Student: The target is a bacterial heavy metal-binding domain-containing protein, with this sequence: MTSNSLLDREIIGALGNVTGISATAASTDKGFRKAEQEALADIMRQGIQMGANAIVDLKMTTGSYEQQGSQWMVSKVVYYGTAVKV

The starting nanobody, numbered sequentially along its chain, is: QVQLVESGGGPVEAGGSLRLSCAASGRTSSIFQLAWFRQAPGKEREFLSVLMWKGDGSSIADSVKGRFTMSRDPAKITVYLQMNGLKPEDTAVYYCAAGRPLLLYLSERPEDYDDWGQGTQVTVSS

Structure prediction before any mutation:
């Protein structure tokens, strides 16, 4: 069992890749923190919808883009991982 | 990591009540469940109650059902254990614990909890 697996539990089923994406497109540090929390809550909901009882190999990334009609860049937060049953 | 701080313990006479609090801070975004455990001298940690932080699920141990109630304050990351009808056998250190990140089922097993408070002593006299 690798260090990214659950302690003393084995994965009995891999259900697939899962992502969570923030609703907030952030342009400030406070907005980014809100977006991170949204993305984490979203990946948890998506995992539950897939029938998972755990998510492993969790990683975070961001997607940045220019807001339409603005000179400011905004970012969404994306969490991704593997939805599993243990 | 999640930091957990329990409070509200102390001496109490048999039949009395106490309300314990547990405040969570740090990386709280991954909290799915928060639980209360207790450990009496010379005994293993005993599960008392757990609730989903993001959802409606909860569970309570049969040994305290009807006397203990777990609740939360949605305005801050704080959970409570209301303890009524206290007995000398309730004397223990009471611990708050946060489940492993992204463990999406309620668990009564201490092994499924990565972050623990330092505990608060409850002493019930006759």
């Amino acid at each position: 069992m690798t260090s990214n697996s659950l302690l003393d539990r084995e994965i009995i089923g891999a259900l697939g890749n899962v992502t969570g994406i923030s609703a907030t497109a952030a342009s400030t540090d406070k907005g980014f923190r809100k977006a991170e929390q949204e993305a984490l809550a979203d990946i948890m909901r998506q995992g539950i919808q897939m029938g998972a009882n755990a998510i492993v190999d969790l990683k975070m990334t961001t997607g940045s883009y220019e807001q339409q009609g603005s000179q400011w860049m905004v970012s969404k937060v994306v969490y991704y991982g593997t939805a599993v049953k243990v | 990591q999640v930091q957990l701080v329990e409070s509200g313990g102390g001496p109490v006479e048999a039949g009395g009540s106490l309300r314990l609090s547990c405040a969570a801070s740090g990386r709280t975004s991954s909290i799915f469940q928060l639980a209360w455990f207790r450990q009496a001298p010379g005994k293993e940690r005993e599960f008392l109650s757990v609730l989903m932080w993001k959802g409606d699920g909860s569970s309570i141990a049969d040994s305290v059902k009807g006397r203990f109630t777990m609740s939360r304050d949605p305005a801050k990351i704080t959970v409570y254990l209301q303890m009524n009808g206290l007995k000398p056998e309730d004397t223990a250190v009471y611990y708050c614990a946060a489940g492993r990140p992204l463990l999406l089922y309620l668990s009564e097993r201490p092994e499924d909890y990565d972050d623990w408070g330092q505990g608060t002593q409850v002493t019930v006299s006759s």

Tutor: All the structures and outcomes here are model predictions, and none has been checked by experiment.

Student: Can the L103T variant out-bind the starting design?

Tutor: No, it is predicted to fall short. In the binder's CDR3, L103 packs against the target's L6. With threonine, no reliable pose emerges, so I can only infer that a shorter, more polar side chain serves less well here.

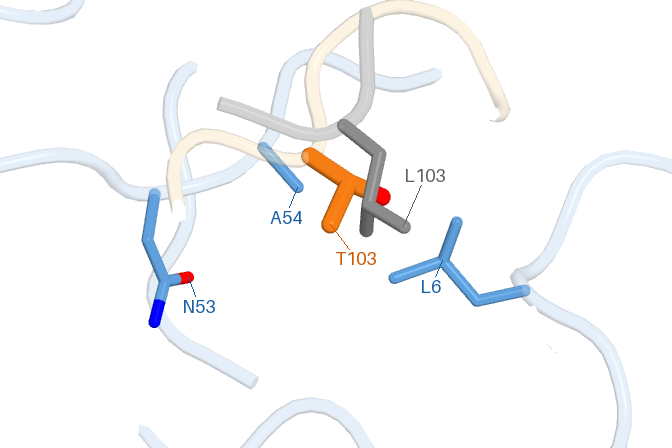
L103T laid onto the earlier pose near target L6, N53 and A54, with the old side chain gray, the new one orange and target residues blue. In every panel, a dashed line is a polar contact in that particular model; only those that persist from model to model count as bonds in the text.

Student: Would you keep the Q33E variant or drop it?

Tutor: Drop it; predicted binding suffers. Q33, in CDR1, has no lasting contact with the target, and the glutamate variant cannot be placed with confidence. The mutation adds a negative charge, but the contacts don't explain the loss.

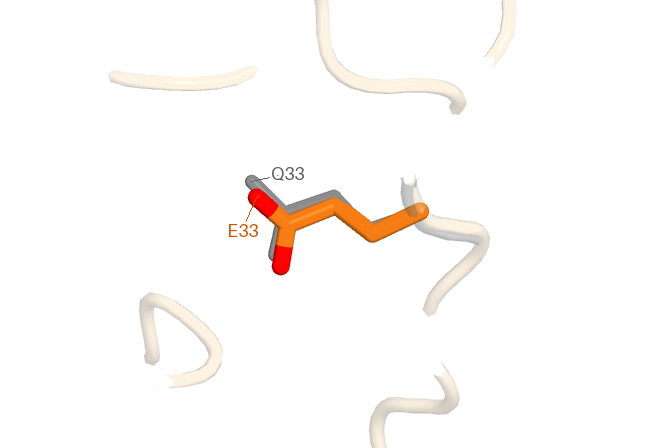
Q33E laid onto the earlier pose, with no target residue close enough to draw.

Student: Should F32W go into the affinity-maturation round?

Tutor: No; it seems to undermine binding in the model. F32, in CDR1, rests on M44 and I48, hydrophobic residues of a target helix. Tryptophan leaves the pose uncertain, perhaps because its larger ring fits poorly there.

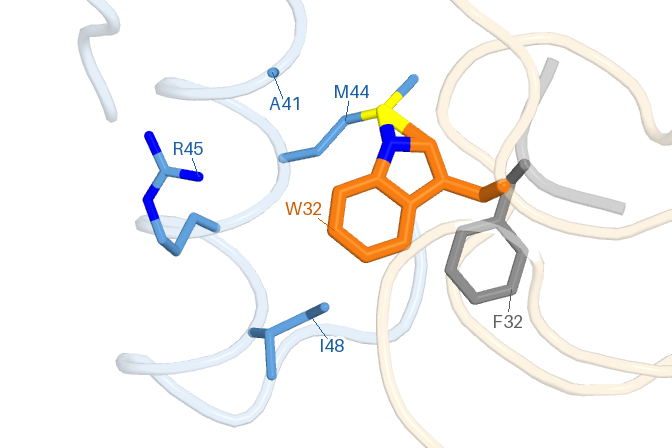
F32W with target A41, M44, R45 and I48.

Student: Suppose I say G99L would impair recognition of the target. True?

Tutor: Not true; recognition is predicted to improve, so this becomes the working design. Neither glycine nor leucine at this CDR3 position touches the target steadily, but the pose shifts. The binder's F32 now packs on target L40 and L58, and its K54 reaches L40, while its R109 loses a salt bridge to target D8. Replacing flexible glycine may reshape the loop, trading a charged contact for nonpolar packing.

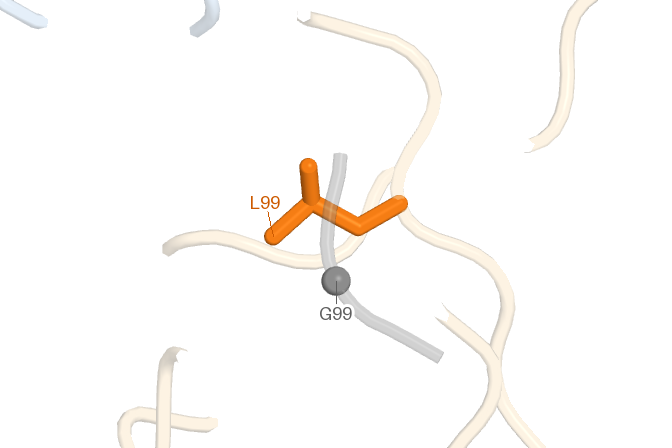
G99L, with no target residue close enough to draw.

Student: Which direction does binding move with Y105M?

Tutor: Sharply downward, by prediction. Y105, in CDR3, hydrogen-bonds to the target's R9 and packs on its N53. Methionine has neither the ring nor the hydroxyl, and the variant finds no convincing pose. This mutation cannot tell us which feature matters more.

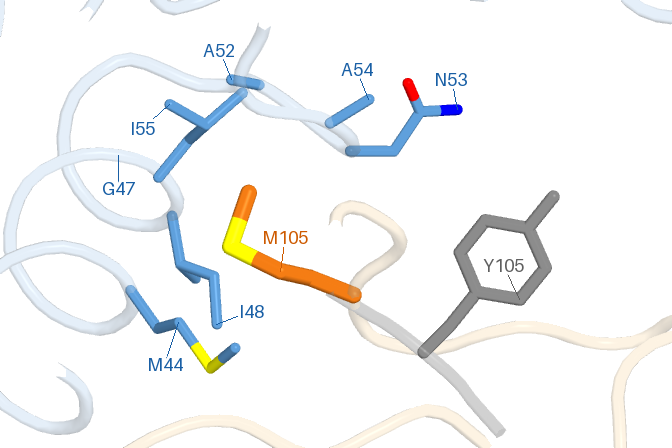
Y105M with target M44, I48, N53, I55 and their neighbors.

Student: Can L102V out-bind the working design?

Tutor: No, it falls short in the prediction. L102, in CDR3, packs against target M44, I55 and L58, and forms a backbone-to-backbone hydrogen bond with I55, which lies in a strand. Valine keeps that bond and the I55 packing but loses M44 and L58. Being a carbon shorter, it probably cannot span the patch.

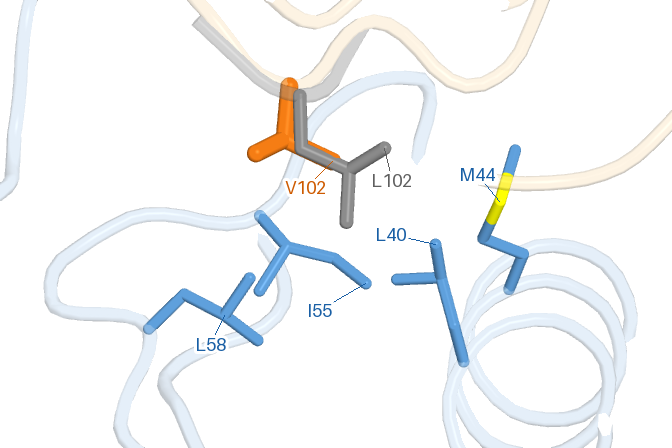
L102V with target L40, M44, I55 and L58.

Student: Would you keep L104V or drop it?

Tutor: Drop it; computed binding suffers badly. L104, also in CDR3, nestles between the target's helix and strand, touching M44, G47, I48, A52, N53, A54 and I55, with a backbone hydrogen bond to N53. Valine yields no dependable pose. Being hydrophobic is apparently not enough, and leucine's length and shape seem to count.

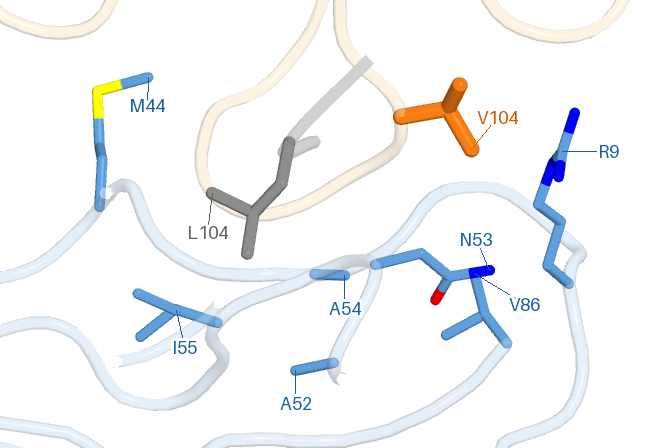
L104V laid onto the earlier pose near target M44, A52, N53, A54 and I55.

Student: Does D112H belong in the affinity-maturation round?

Tutor: No; it is expected to weaken binding. D112, in CDR3, forms a salt bridge with target R9, whereas histidine packs on target L6 instead. The binder's P101 also loses contact with target S5. Its R109 no longer sits near the like-charged R9, but that relief apparently doesn't make up for the lost contacts.

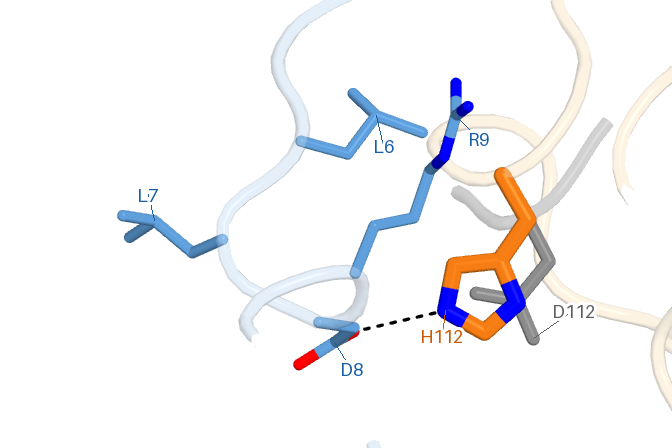
D112H with target L6, L7, D8 and R9.

Student: R27L would impair recognition of the target. True?

Tutor: True, modelled recognition is impaired. Neither side chain at this CDR1 position holds a target contact, yet things change nearby. The binder's I31 takes over target L40 and L58 from F32, and its K54 gains a salt bridge to target E36. I infer that this arrangement is a poor substitute for F32's packing.

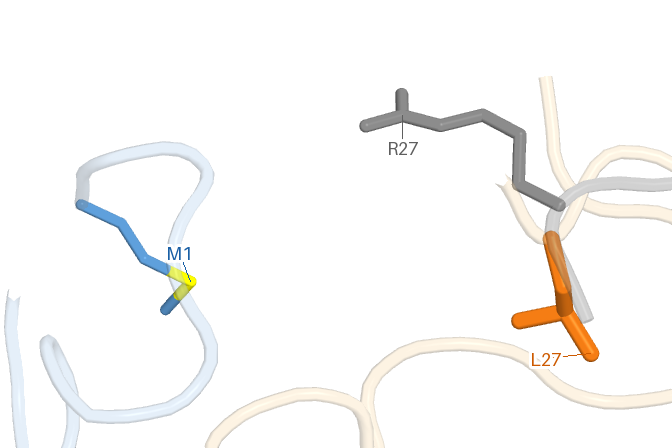
R27L with target M1.

Student: Which way does binding move with D112M?

Tutor: Nowhere; the prediction stays about flat, and the working design keeps D112. Methionine replaces the salt bridge with packing against target R9, and the binder's Y105 loses its hydrogen bond to that arginine. So the salt bridge looks dispensable. Aspartate and methionine both engage R9 while histidine doesn't, which may explain the difference.

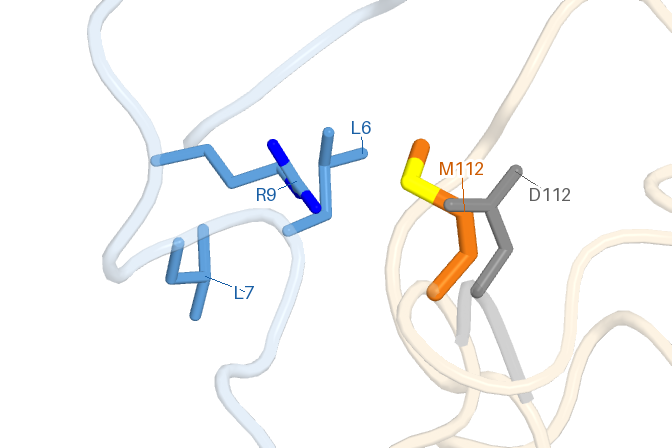
D112M with target L6, L7 and R9.

Student: Can the L102W variant out-bind the working design?

Tutor: No, it is predicted to fall far short. Where leucine packs on target M44, I55 and L58 and bonds to the I55 backbone, tryptophan gives no trustworthy pose. Taken with valine, this suggests a close fit, with one replacement too short and the other too bulky.

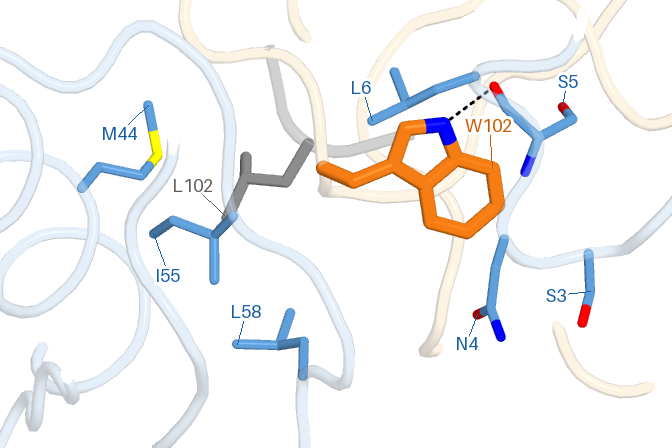
L102W with target M44, I55, L58 and residues S3 to L6.

Student: And F32L, keep it or drop it?

Tutor: Drop it; binding is expected to suffer. In the working design F32 lies against target L40 and L58, but leucine only grazes L40. Since tryptophan also fares worse, albeit in the starting design, phenylalanine seems to offer suitable reach without excess bulk.

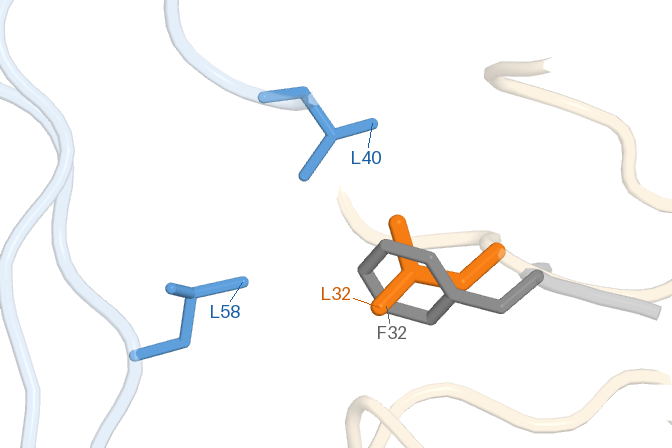
F32L with target L40 and L58.

Student: Should L103D go forward into affinity maturation?

Tutor: No; it seems to undermine predicted binding severely. L103 now only brushes target N53 and A54, yet aspartate leaves the pose unresolved. Such light contact doesn't explain so large a loss. As threonine also does worse, a polar side chain may unsettle the loop between the binder's L102 and L104, and a charged one more so.

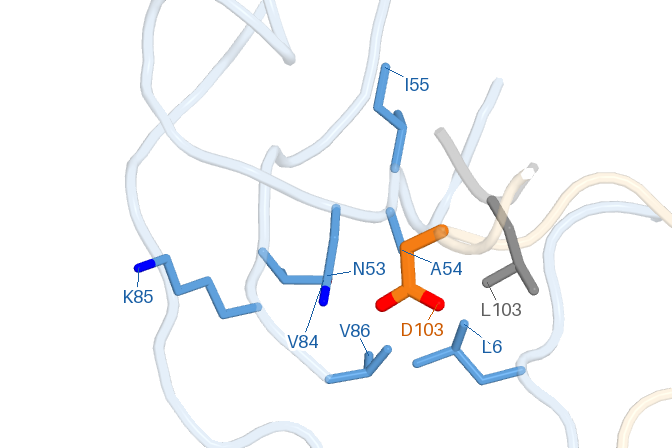
L103D laid onto the earlier pose near target L6, N53, A54, I55 and V86.

Student: My claim is that G55V would impair recognition. True?

Tutor: Not true; computed recognition improves, and G55V joins G99L in the working design. The binder's G55, in CDR2, has no steady contact, while valine packs on L40, A41 and M44 of the target helix. The binder's L102 gains contact with L40 too. A compact nonpolar side chain likely covers hydrophobic surface that glycine leaves open.

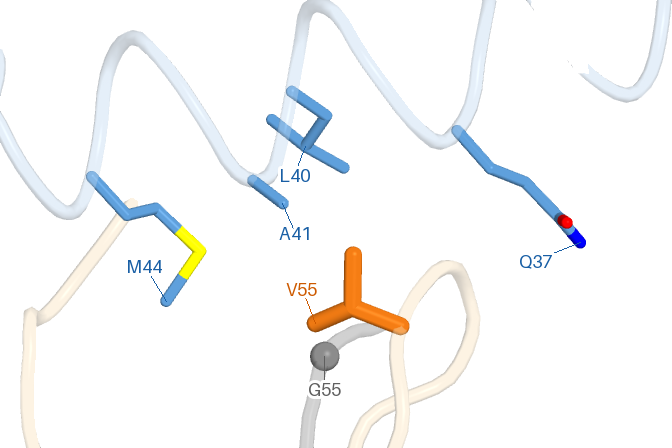
G55V with target Q37, L40, A41 and M44.

Student: Which direction does P110Y take binding?

Tutor: Neither; modelled binding stays roughly level, so the working design keeps proline. Neither residue at this CDR3 position makes lasting contact with the target, and the added aromatic ring seems to find nothing useful to pack on.

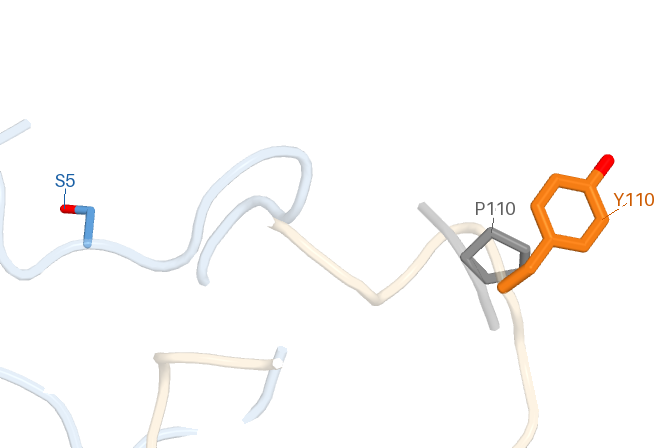
P110Y with target S5.

Student: Can P101R out-bind the working design?

Tutor: Yes, the prediction says it can, and it is carried forward with G99L and G55V. By now P101, in CDR3, has no steady target contact, and arginine makes none either, so the contacts don't explain the gain. Removing proline's backbone constraint might help the neighboring L102 settle, but that is conjecture.

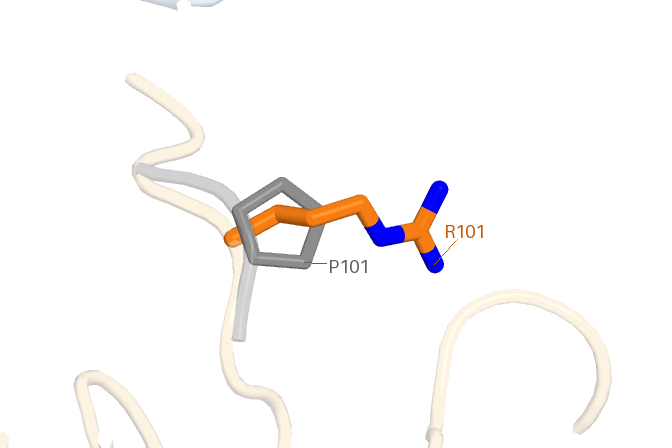
P101R, with no target residue close enough to draw.

Student: Would you keep the L104Q variant or drop it?

Tutor: Drop it; predicted binding suffers greatly. Leucine fills the pocket around target M44, I48 and I55 and bonds to the N53 backbone. With glutamine the binder adopts a different pose, in which Q104 hydrogen-bonds to the I55 backbone and packs on L58. A polar amide probably suits that pocket poorly. Together with valine, it suggests the site needs both leucine's shape and its hydrophobicity.

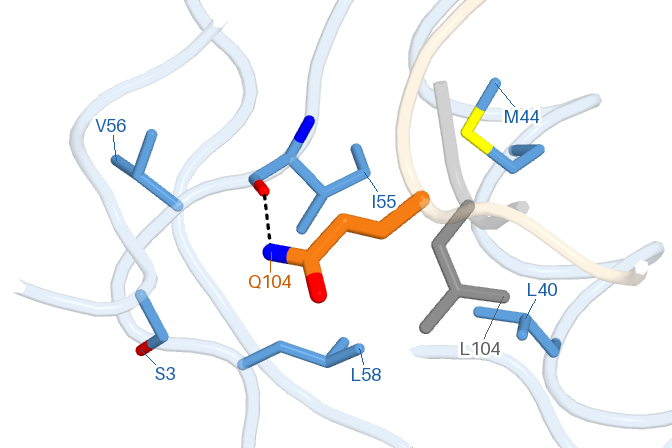
L104Q, with the old binder laid onto the new pose, near target L40, M44, I55 and L58.

Student: Which design comes out best overall?

Tutor: The one carrying G55V, G99L and P101R. It is predicted to bind far better than the start, though confidence in its interface is only moderate. Its sequence is: QVQLVESGGGPVEAGGSLRLSCAASGRTSSIFQLAWFRQAPGKEREFLSVLMWKVDGSSIADSVKGRFTMSRDPAKITVYLQMNGLKPEDTAVYYCAALRRLLLYLSERPEDYDDWGQGTQVTVSS

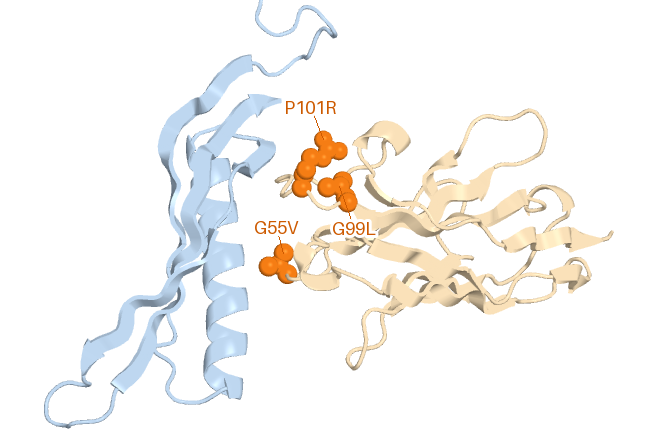
The final complex, with the target pale blue, the binder pale orange and side chains that differ from the start as orange spheres.

Student: So what does this target want from a binder?

Tutor: The predictions favor nonpolar coverage of the target's L40, M44, I48, I55 and L58, along with backbone hydrogen bonds to its strand at N53 and I55. The binder's L102 and L104 provide both, and leucine beats every alternative tried at either position. Around them, the predictions favor phenylalanine at binder position 32 against target L40 and L58, a compact hydrophobic valine at 55 against the helix, and tyrosine at 105 against N53. The binder's M52 and K54 add packing on M44 and L40, though neither is varied here.

Residues with little or no contact matter as well. The models prefer leucine at 99 and 103 and arginine at 101, and favor leaving R27 and Q33 alone. The salt bridges to target D8 and R9 look less important than the hydrophobic fit. What the predictions warn against is shrinking binder positions 32, 102 or 104, putting tryptophan at 32 or 102, making 103 or 104 polar, and swapping in methionine at 105 or histidine at 112.